The target was a GIY-YIG domain-containing protein from Pseudonocardiaceae: MSVYAYLVCDKNKRFMYLGKPVRDEDDSINRFSAGPGSNSANVELTKSLWKFLADNADGTFRVVYDHGREFDMITENYVEIGNDAIGAIDFPDYIRDWHG

The starting design was a 94-residue minibinder: HNLLDELAKIQNSDAELKVLFSIIDMLIGIIAKIIKKYNVPKHFKYRLKKLIKNTKLAKNSDNPSKYVFKLLFTAINLLISSIEKAEEIEAEAQ

A model of the two together, with the target as the first chain:
């Protein structure tokens, strides 16, 4: 059964989409897949992830999956980086002028 | 690809913007039916709620044409992902 993972910083109340976990035969996570039908590197996602880690380095990070009650609380009360077309932060805007 | 070219040509008039937003609303309706029928993960319901909210904000903004293609692209991608998930659920049920 597929689940969808988000990276969350509680201190700053920010989160971003990571993708579906892709697992090895021993059930360990090999990678997250954030795009339809492709595991190719996504430059916008990768830069956004590094910026997100830097911006929220003063806090802690946790991975939250979409099937739990914490997901409902986070999506209602936190700010998502990368999935907002209007007046909020999408990945191109988030990484604009960021050199890291 | 001709559809994307035709959509780009019509985005700059008030009547043409209304057609583009009508297409987005139609896609939202189809996605909602898929989500309800197949009991897909909460991820899809969350994405649909954001798309509905952002479409409403764009329609009421000072410059709706600024956002309409992002919203259309978002709606198309969510539809594709929802269909793929629905097919996966059907395959697992067999």
């Amino acid at each position: 059964m597929s689940v969808y993972a988000y990276l969350v910083c509680d201190k700053n109340k920010r989160f971003m989409y990571l993708g579906k976990p892709v697992r090895d035969e021993d059930d360990s996570i090999n990678r997250f897949s954030a795009g339809p039908g492709s595991n190719s590197a996504n430059v916008e996602l990768t830069k956004s992830l590094w910026k997100f880690l830097a911006d929220n380095a003063d806090g802690t990070f946790r991975v939250v999956y979409d099937h739990g009650r914490e997901f409902d609380m986070i999506t209602e009360n936190y700010v998502e980086i990368g999935n907002d077309a209007i007046g909020a932060i999408d990945f191109p805007d988030y990484i604009r002028d960021w050199h890291g | 690809h001709n559809l994307l070219d035709e959509l780009a040509k019509i985005q700059n008039s008030d009547a043409e913007l209304k057609v583009l937003f009508s297409i987005i609303d139609m896609l939202i309706g189809i996605i909602a039916k898929i989500i309800k029928k197949y009991n897909v993960p909460k991820h899809f319901k969350y994405r649909l709620k954001k798309l509905i909210k952002n479409t409403k904000l764009a329609k009421n903004s000072d410059n709706p044409s600024k956002y309409v293609f992002k919203l259309l692209f978002t709606a198309i991608n969510l539809l594709i992902s929802s269909i793929e998930k629905a097919e996966e659920i059907e395959a697992e049920a067999q």

The site combined aromatic target residues (Y4, Y6, F15, Y17, F71) with acidic ones (D66, D72, E80, D84, D90). Binder helix 3 supplied most of the interface through K42, H43, Y46, R47 and K50, while helix 4 reached target S2 near the N-terminus and the loop around target I86. All structures and effects on binding described here were predicted by computation, and none was measured. Each mutation was made in the binder and compared with the baseline, the best design up to that point.

In trial 1, R47->K ranked worse than the starting design. From helix 3, the arginine had formed a salt bridge with target E80 and hydrogen bonds with target Y6 and N83. Lysine kept the charge but made no lasting contact, which suggests that the position needed the reach or the broad hydrogen-bonding head of arginine.

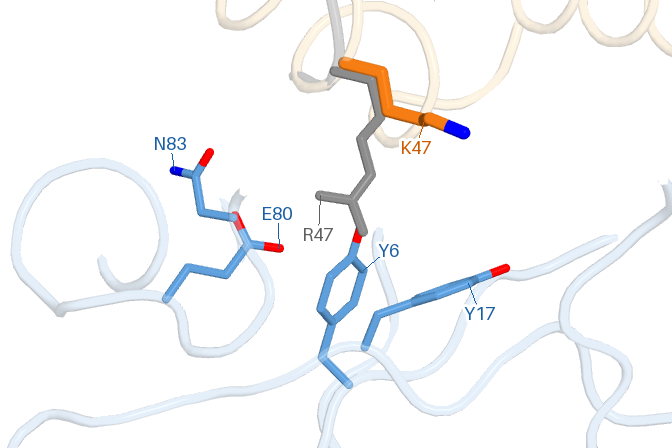
R47->K is shown with target Y6, Y17, E80 and N83, with the old side chain in gray, the new one in orange and target residues in blue. Each close-up shows one of several predicted models, with close polar atoms joined by dashes; the text goes by what most predictions agree on, which may be fewer bonds.

Trial 2, K42->R, left the ranking about the same. Near the start of helix 3, both side chains formed a salt bridge with target D72, lay against target F71 and hydrogen-bonded to the backbone of target G68. Arginine also engaged target H67, to no clear benefit. Either long, positive residue seemed to suit this spot, and the baseline kept lysine.

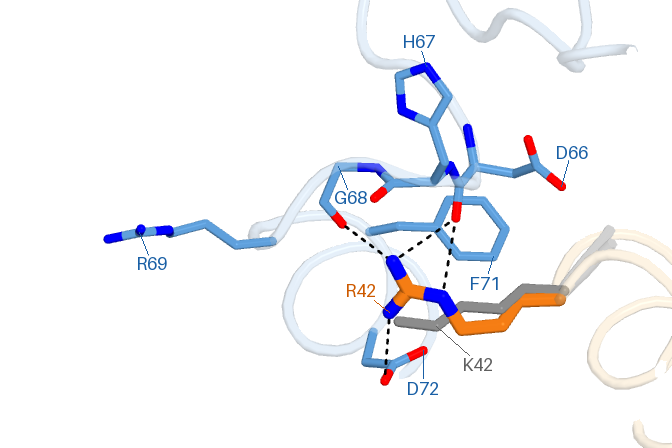
K42->R is shown with target D66, H67, G68, F71 and D72.

R47->H, in trial 3, was predicted to diminish binding. Histidine preserved the hydrogen bond to target Y6 but lost the links to target E80 and N83, and binder K42 lost its bond to the backbone of target G68. Being shorter and mostly neutral, histidine was probably a poor partner for the glutamate.

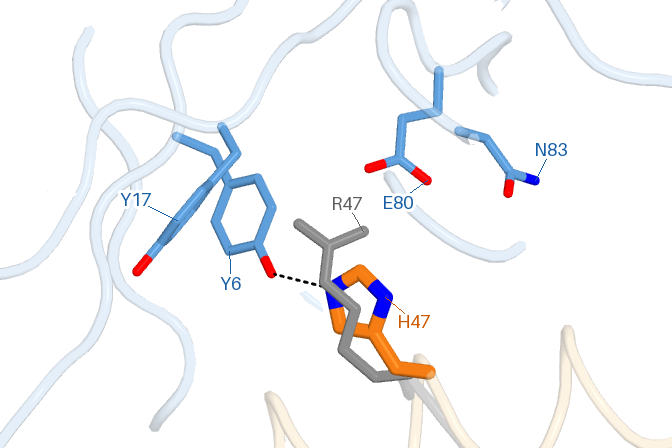
R47->H is shown beside target Y6, Y17, E80 and N83.

Trial 4 introduced K85->E, which ranked better and became the baseline. On helix 4, lysine had only hydrogen-bonded to target S2. Glutamate rested against S2, bonded to both its side chain and its backbone, and added a hydrogen bond to target Y4. Binder P41 and I89 also gained contact with target M1, and binder K42 with target H67. A carboxylate can accept hydrogen bonds from hydroxyls and backbone amides, which may have helped seat the target's N-terminus against the binder.

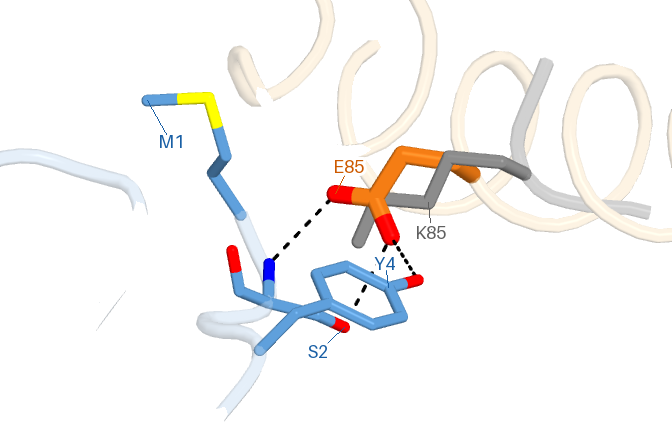
K85->E is shown with target M1, S2 and Y4.

With V19->I in trial 5, predicted binding was essentially unchanged. Neither residue at this helix 2 position held a contact with the target, so the extra carbon had no evident role at the interface. The mutation was not kept.

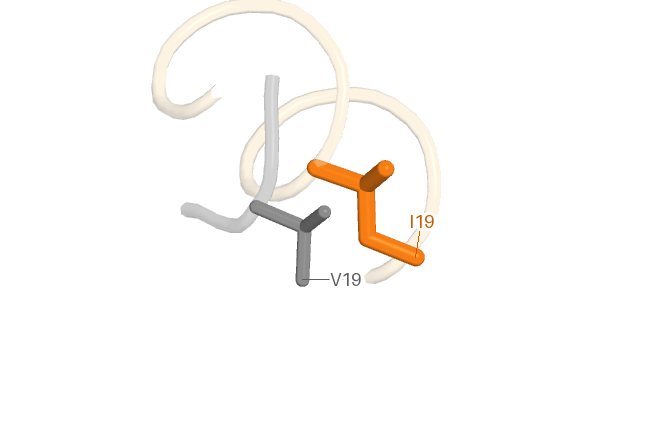
V19->I is shown with no target residue close enough to draw.

Trial 6, N12->L, ranked level with the baseline and was set aside. This helix 1 position did not engage the target as either a polar or a hydrophobic residue. A salt bridge appeared elsewhere, between binder D5 and target R96, without improving the ranking.

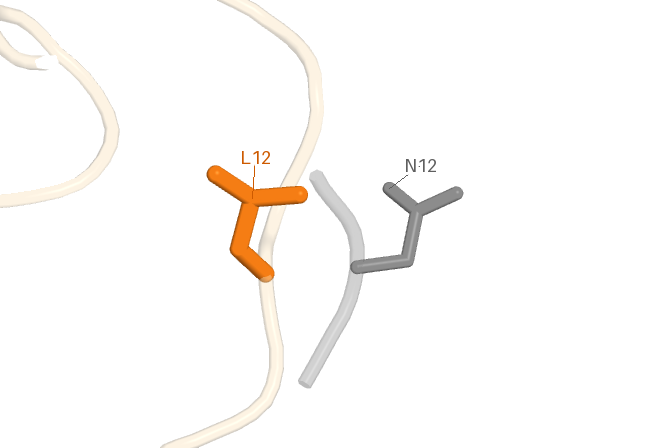
N12->L is shown with the old binder laid onto the new pose and no target residue near enough to draw.

In trial 7, V40->S was predicted to boost binding, and it joined K85->E in the baseline. Valine, in the loop before helix 3, had only grazed target M1, and serine made no persistent contact. The contacts did not explain the gain, although a small polar residue may have suited the loop better.

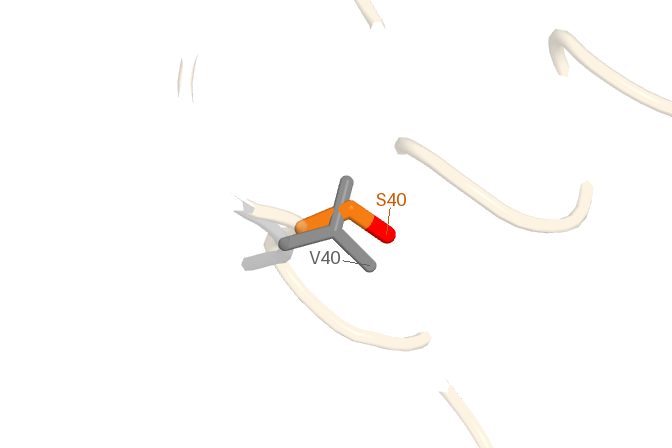
V40->S is shown with no target residue within drawing distance.

K42->Y ranked far worse in trial 8. Tyrosine still lay against target F71, but the salt bridge to target D72 and the hydrogen bonds to target D66 and G68 were gone. Farther away, binder E85 lost its packing against target M1 and S2 and its bond to the S2 backbone. New contacts from binder P41 to target S2 and from binder E84 to target P36 did not compensate. The bulky, neutral ring probably both removed an anchor and shifted the binder.

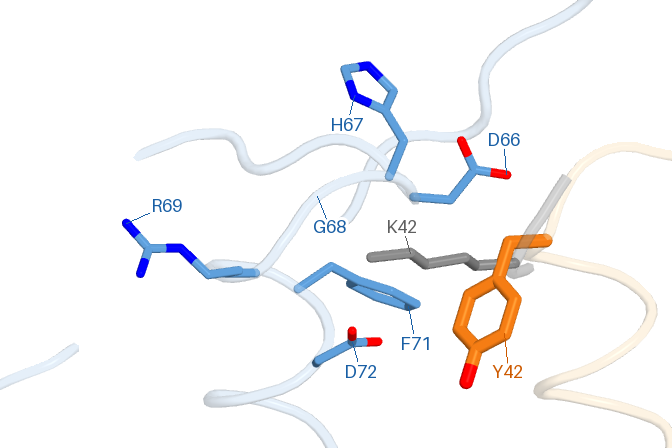
K42->Y is shown beside target D66, H67, G68, F71 and D72.

Trial 9, N54->V, made little difference to the ranking. In the baseline, this helix 3 asparagine only brushed target D84, A85 and I86. Valine settled against A85 and I86, a reasonable hydrophobic match, and binder K50 gained contact with target D84. The closer packing brought no predicted advantage, so asparagine stayed.

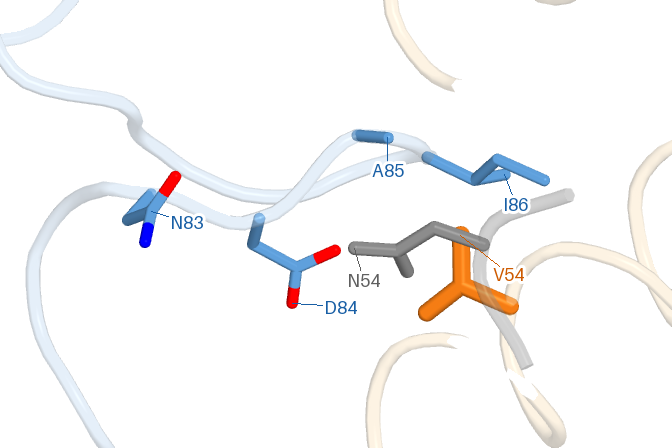
N54->V is shown with target N83, D84, A85 and I86.

For L71->V in trial 10, the ranking held about steady. Leucine on helix 4 had no stable contact with the target, and the smaller valine only skimmed target A85 and I86. Neither appeared to contribute much to the interface, and leucine was retained.

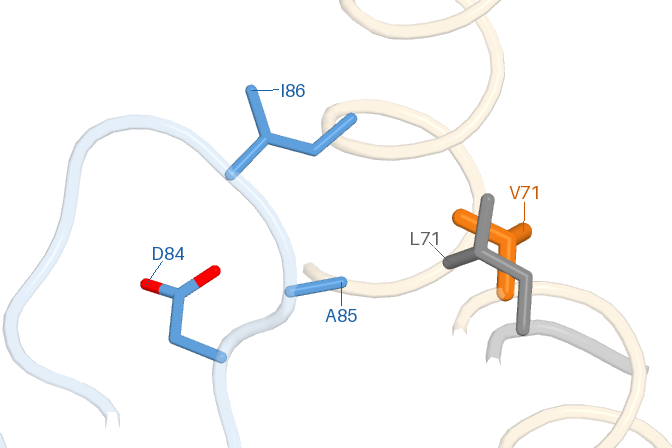
L71->V is shown near target D84, A85 and I86.

Trial 11 made Y46->L, which was predicted to diminish binding. The helix 3 tyrosine had lain among target Y6, F15, F71, T75 and E80 and hydrogen-bonded to E80. Leucine kept Y6, F71 and T75 but lost F15 and E80, and the salt bridge between binder E88 and target K20 also disappeared. Hydrophobic character alone seemed insufficient in a pocket that could use both a broad ring and a hydroxyl.

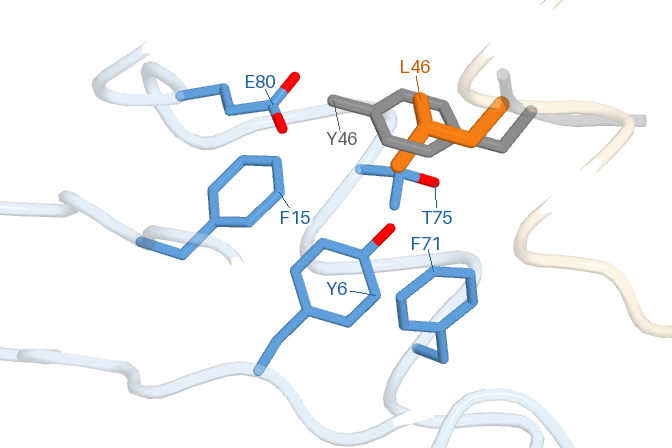
Y46->L is shown among target Y6, F15, F71, T75 and E80.

In trial 12, R47->D ranked worse. In this baseline, arginine lay against target Y17 and paired with target E80, whereas aspartate made only glancing contact with target Y6. Binder Y46 lost contact with target Y6 and binder E85 with target M1, though binder K70 gained a salt bridge to target D84. A short, negative side chain could not replace the E80 pairing and may also have been repelled by it.

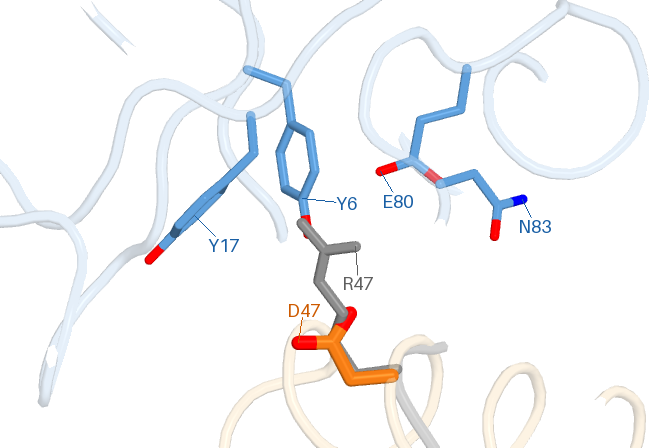
R47->D is shown with target Y6, Y17, E80 and N83.

K70->A, in trial 13, left predicted binding much as it was, and was not adopted. Alanine removed the salt bridge from helix 4 to target D90 and put nothing in its place. Ion pairs at the edge of an interface often add little because water competes for both charges, which may have been the case here.

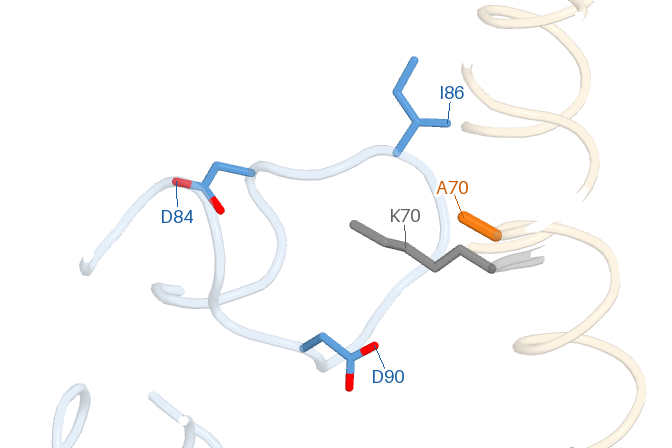
K70->A is shown near target D84, I86 and D90.

Trial 14, E88->W, ranked on a par with the baseline. The helix 4 glutamate had hydrogen-bonded to target S2 and formed a salt bridge with target K20. Tryptophan exchanged these for packing against target M1, while binder E85 lost its own contact with that methionine. The changes may have offset each other or simply mattered little, and glutamate stayed.

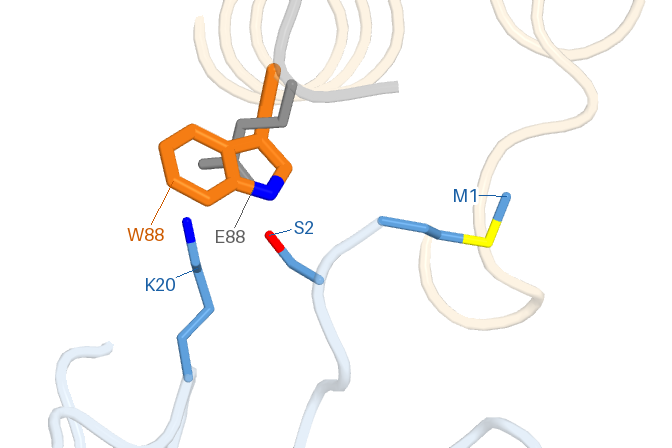
E88->W is shown with target M1, S2 and K20.

In trial 15, K50->R had no clear effect on the ranking. Lysine on helix 3 had formed a salt bridge with target E80, while arginine only lightly touched target N83 and A85. This bridge therefore looked dispensable, perhaps because binder Y46 and R47 also engaged the same glutamate. The baseline kept lysine.

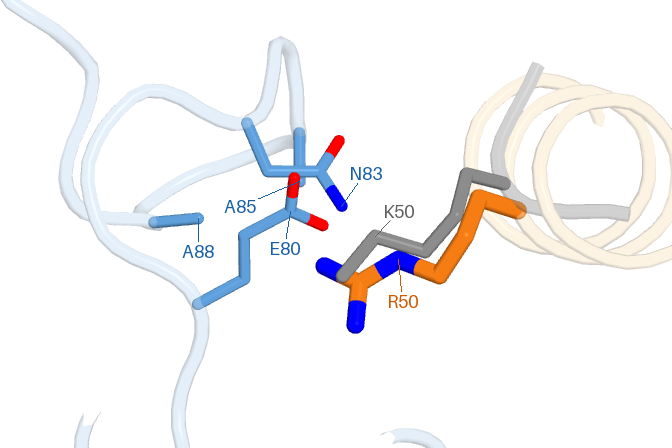
K50->R is shown beside target E80, N83, A85 and A88.

R47->V, in trial 16, was predicted to diminish binding. Valine gave up arginine's contacts with target Y17 and E80 and scarcely reached target Y6. Binder K42 also lost its bond to the backbone of target G68, and binder E85 its contact with target M1, while binder I80 newly met target P36. Like lysine, histidine and aspartate, valine failed to hold the salt bridge to target E80, a plausible common cause of their poorer rankings.

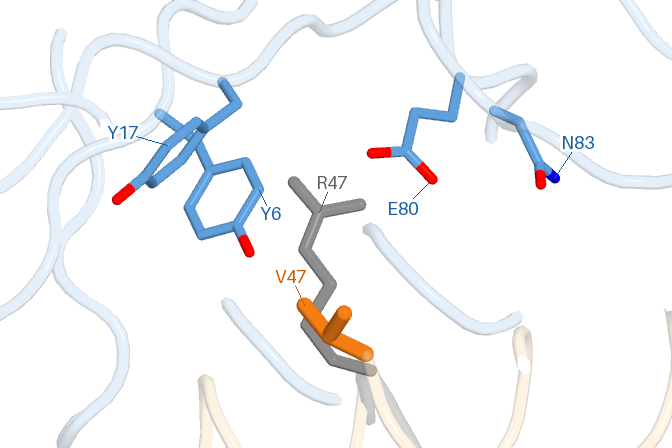
R47->V is shown with target Y6, Y17, E80 and N83.

The best design carried V40->S/K85->E, ranked far better than the start and had a confidently predicted interface: HNLLDELAKIQNSDAELKVLFSIIDMLIGIIAKIIKKYNSPKHFKYRLKKLIKNTKLAKNSDNPSKYVFKLLFTAINLLISSIEEAEEIEAEAQ

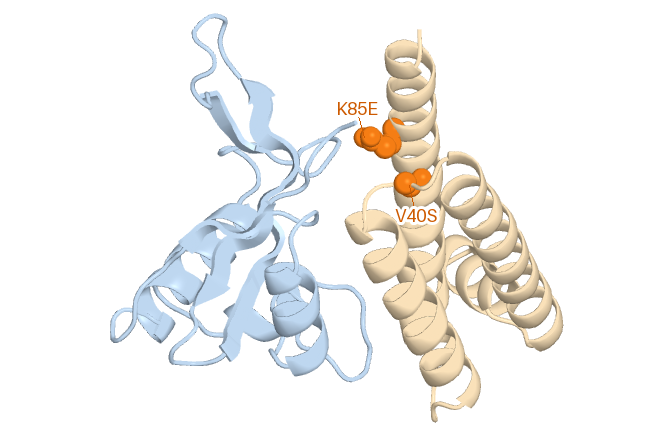
The final complex is shown with the target in pale blue, the binder in pale orange and the side chains of V40->S/K85->E as orange spheres.

Overall, the predictions favored an interface built on binder positions 42, 46 and 47 of helix 3. Position 42 needed a long, positive side chain, lysine or arginine, to meet target D72 and the backbone of target G68. Position 46 did better with tyrosine than leucine, spanning the target's aromatic patch and bonding to target E80. Position 47 preferred arginine, the only residue tried there that paired with that glutamate. Binder H43 also sat centrally, against target Y4, Y6, Y17 and D66, but was never varied.

Outside that helix, the predictions favored glutamate over lysine at binder position 85, facing target S2 and Y4, and serine over valine at loop position 40, for reasons the contacts left open. Binder positions 12, 19, 50, 54, 70, 71 and 88 each tolerated the one mutation tried, without gain. The choices to avoid were tyrosine at 42 above all, a smaller aliphatic residue such as leucine at 46, and replacing arginine at 47, even with a side chain of the same charge.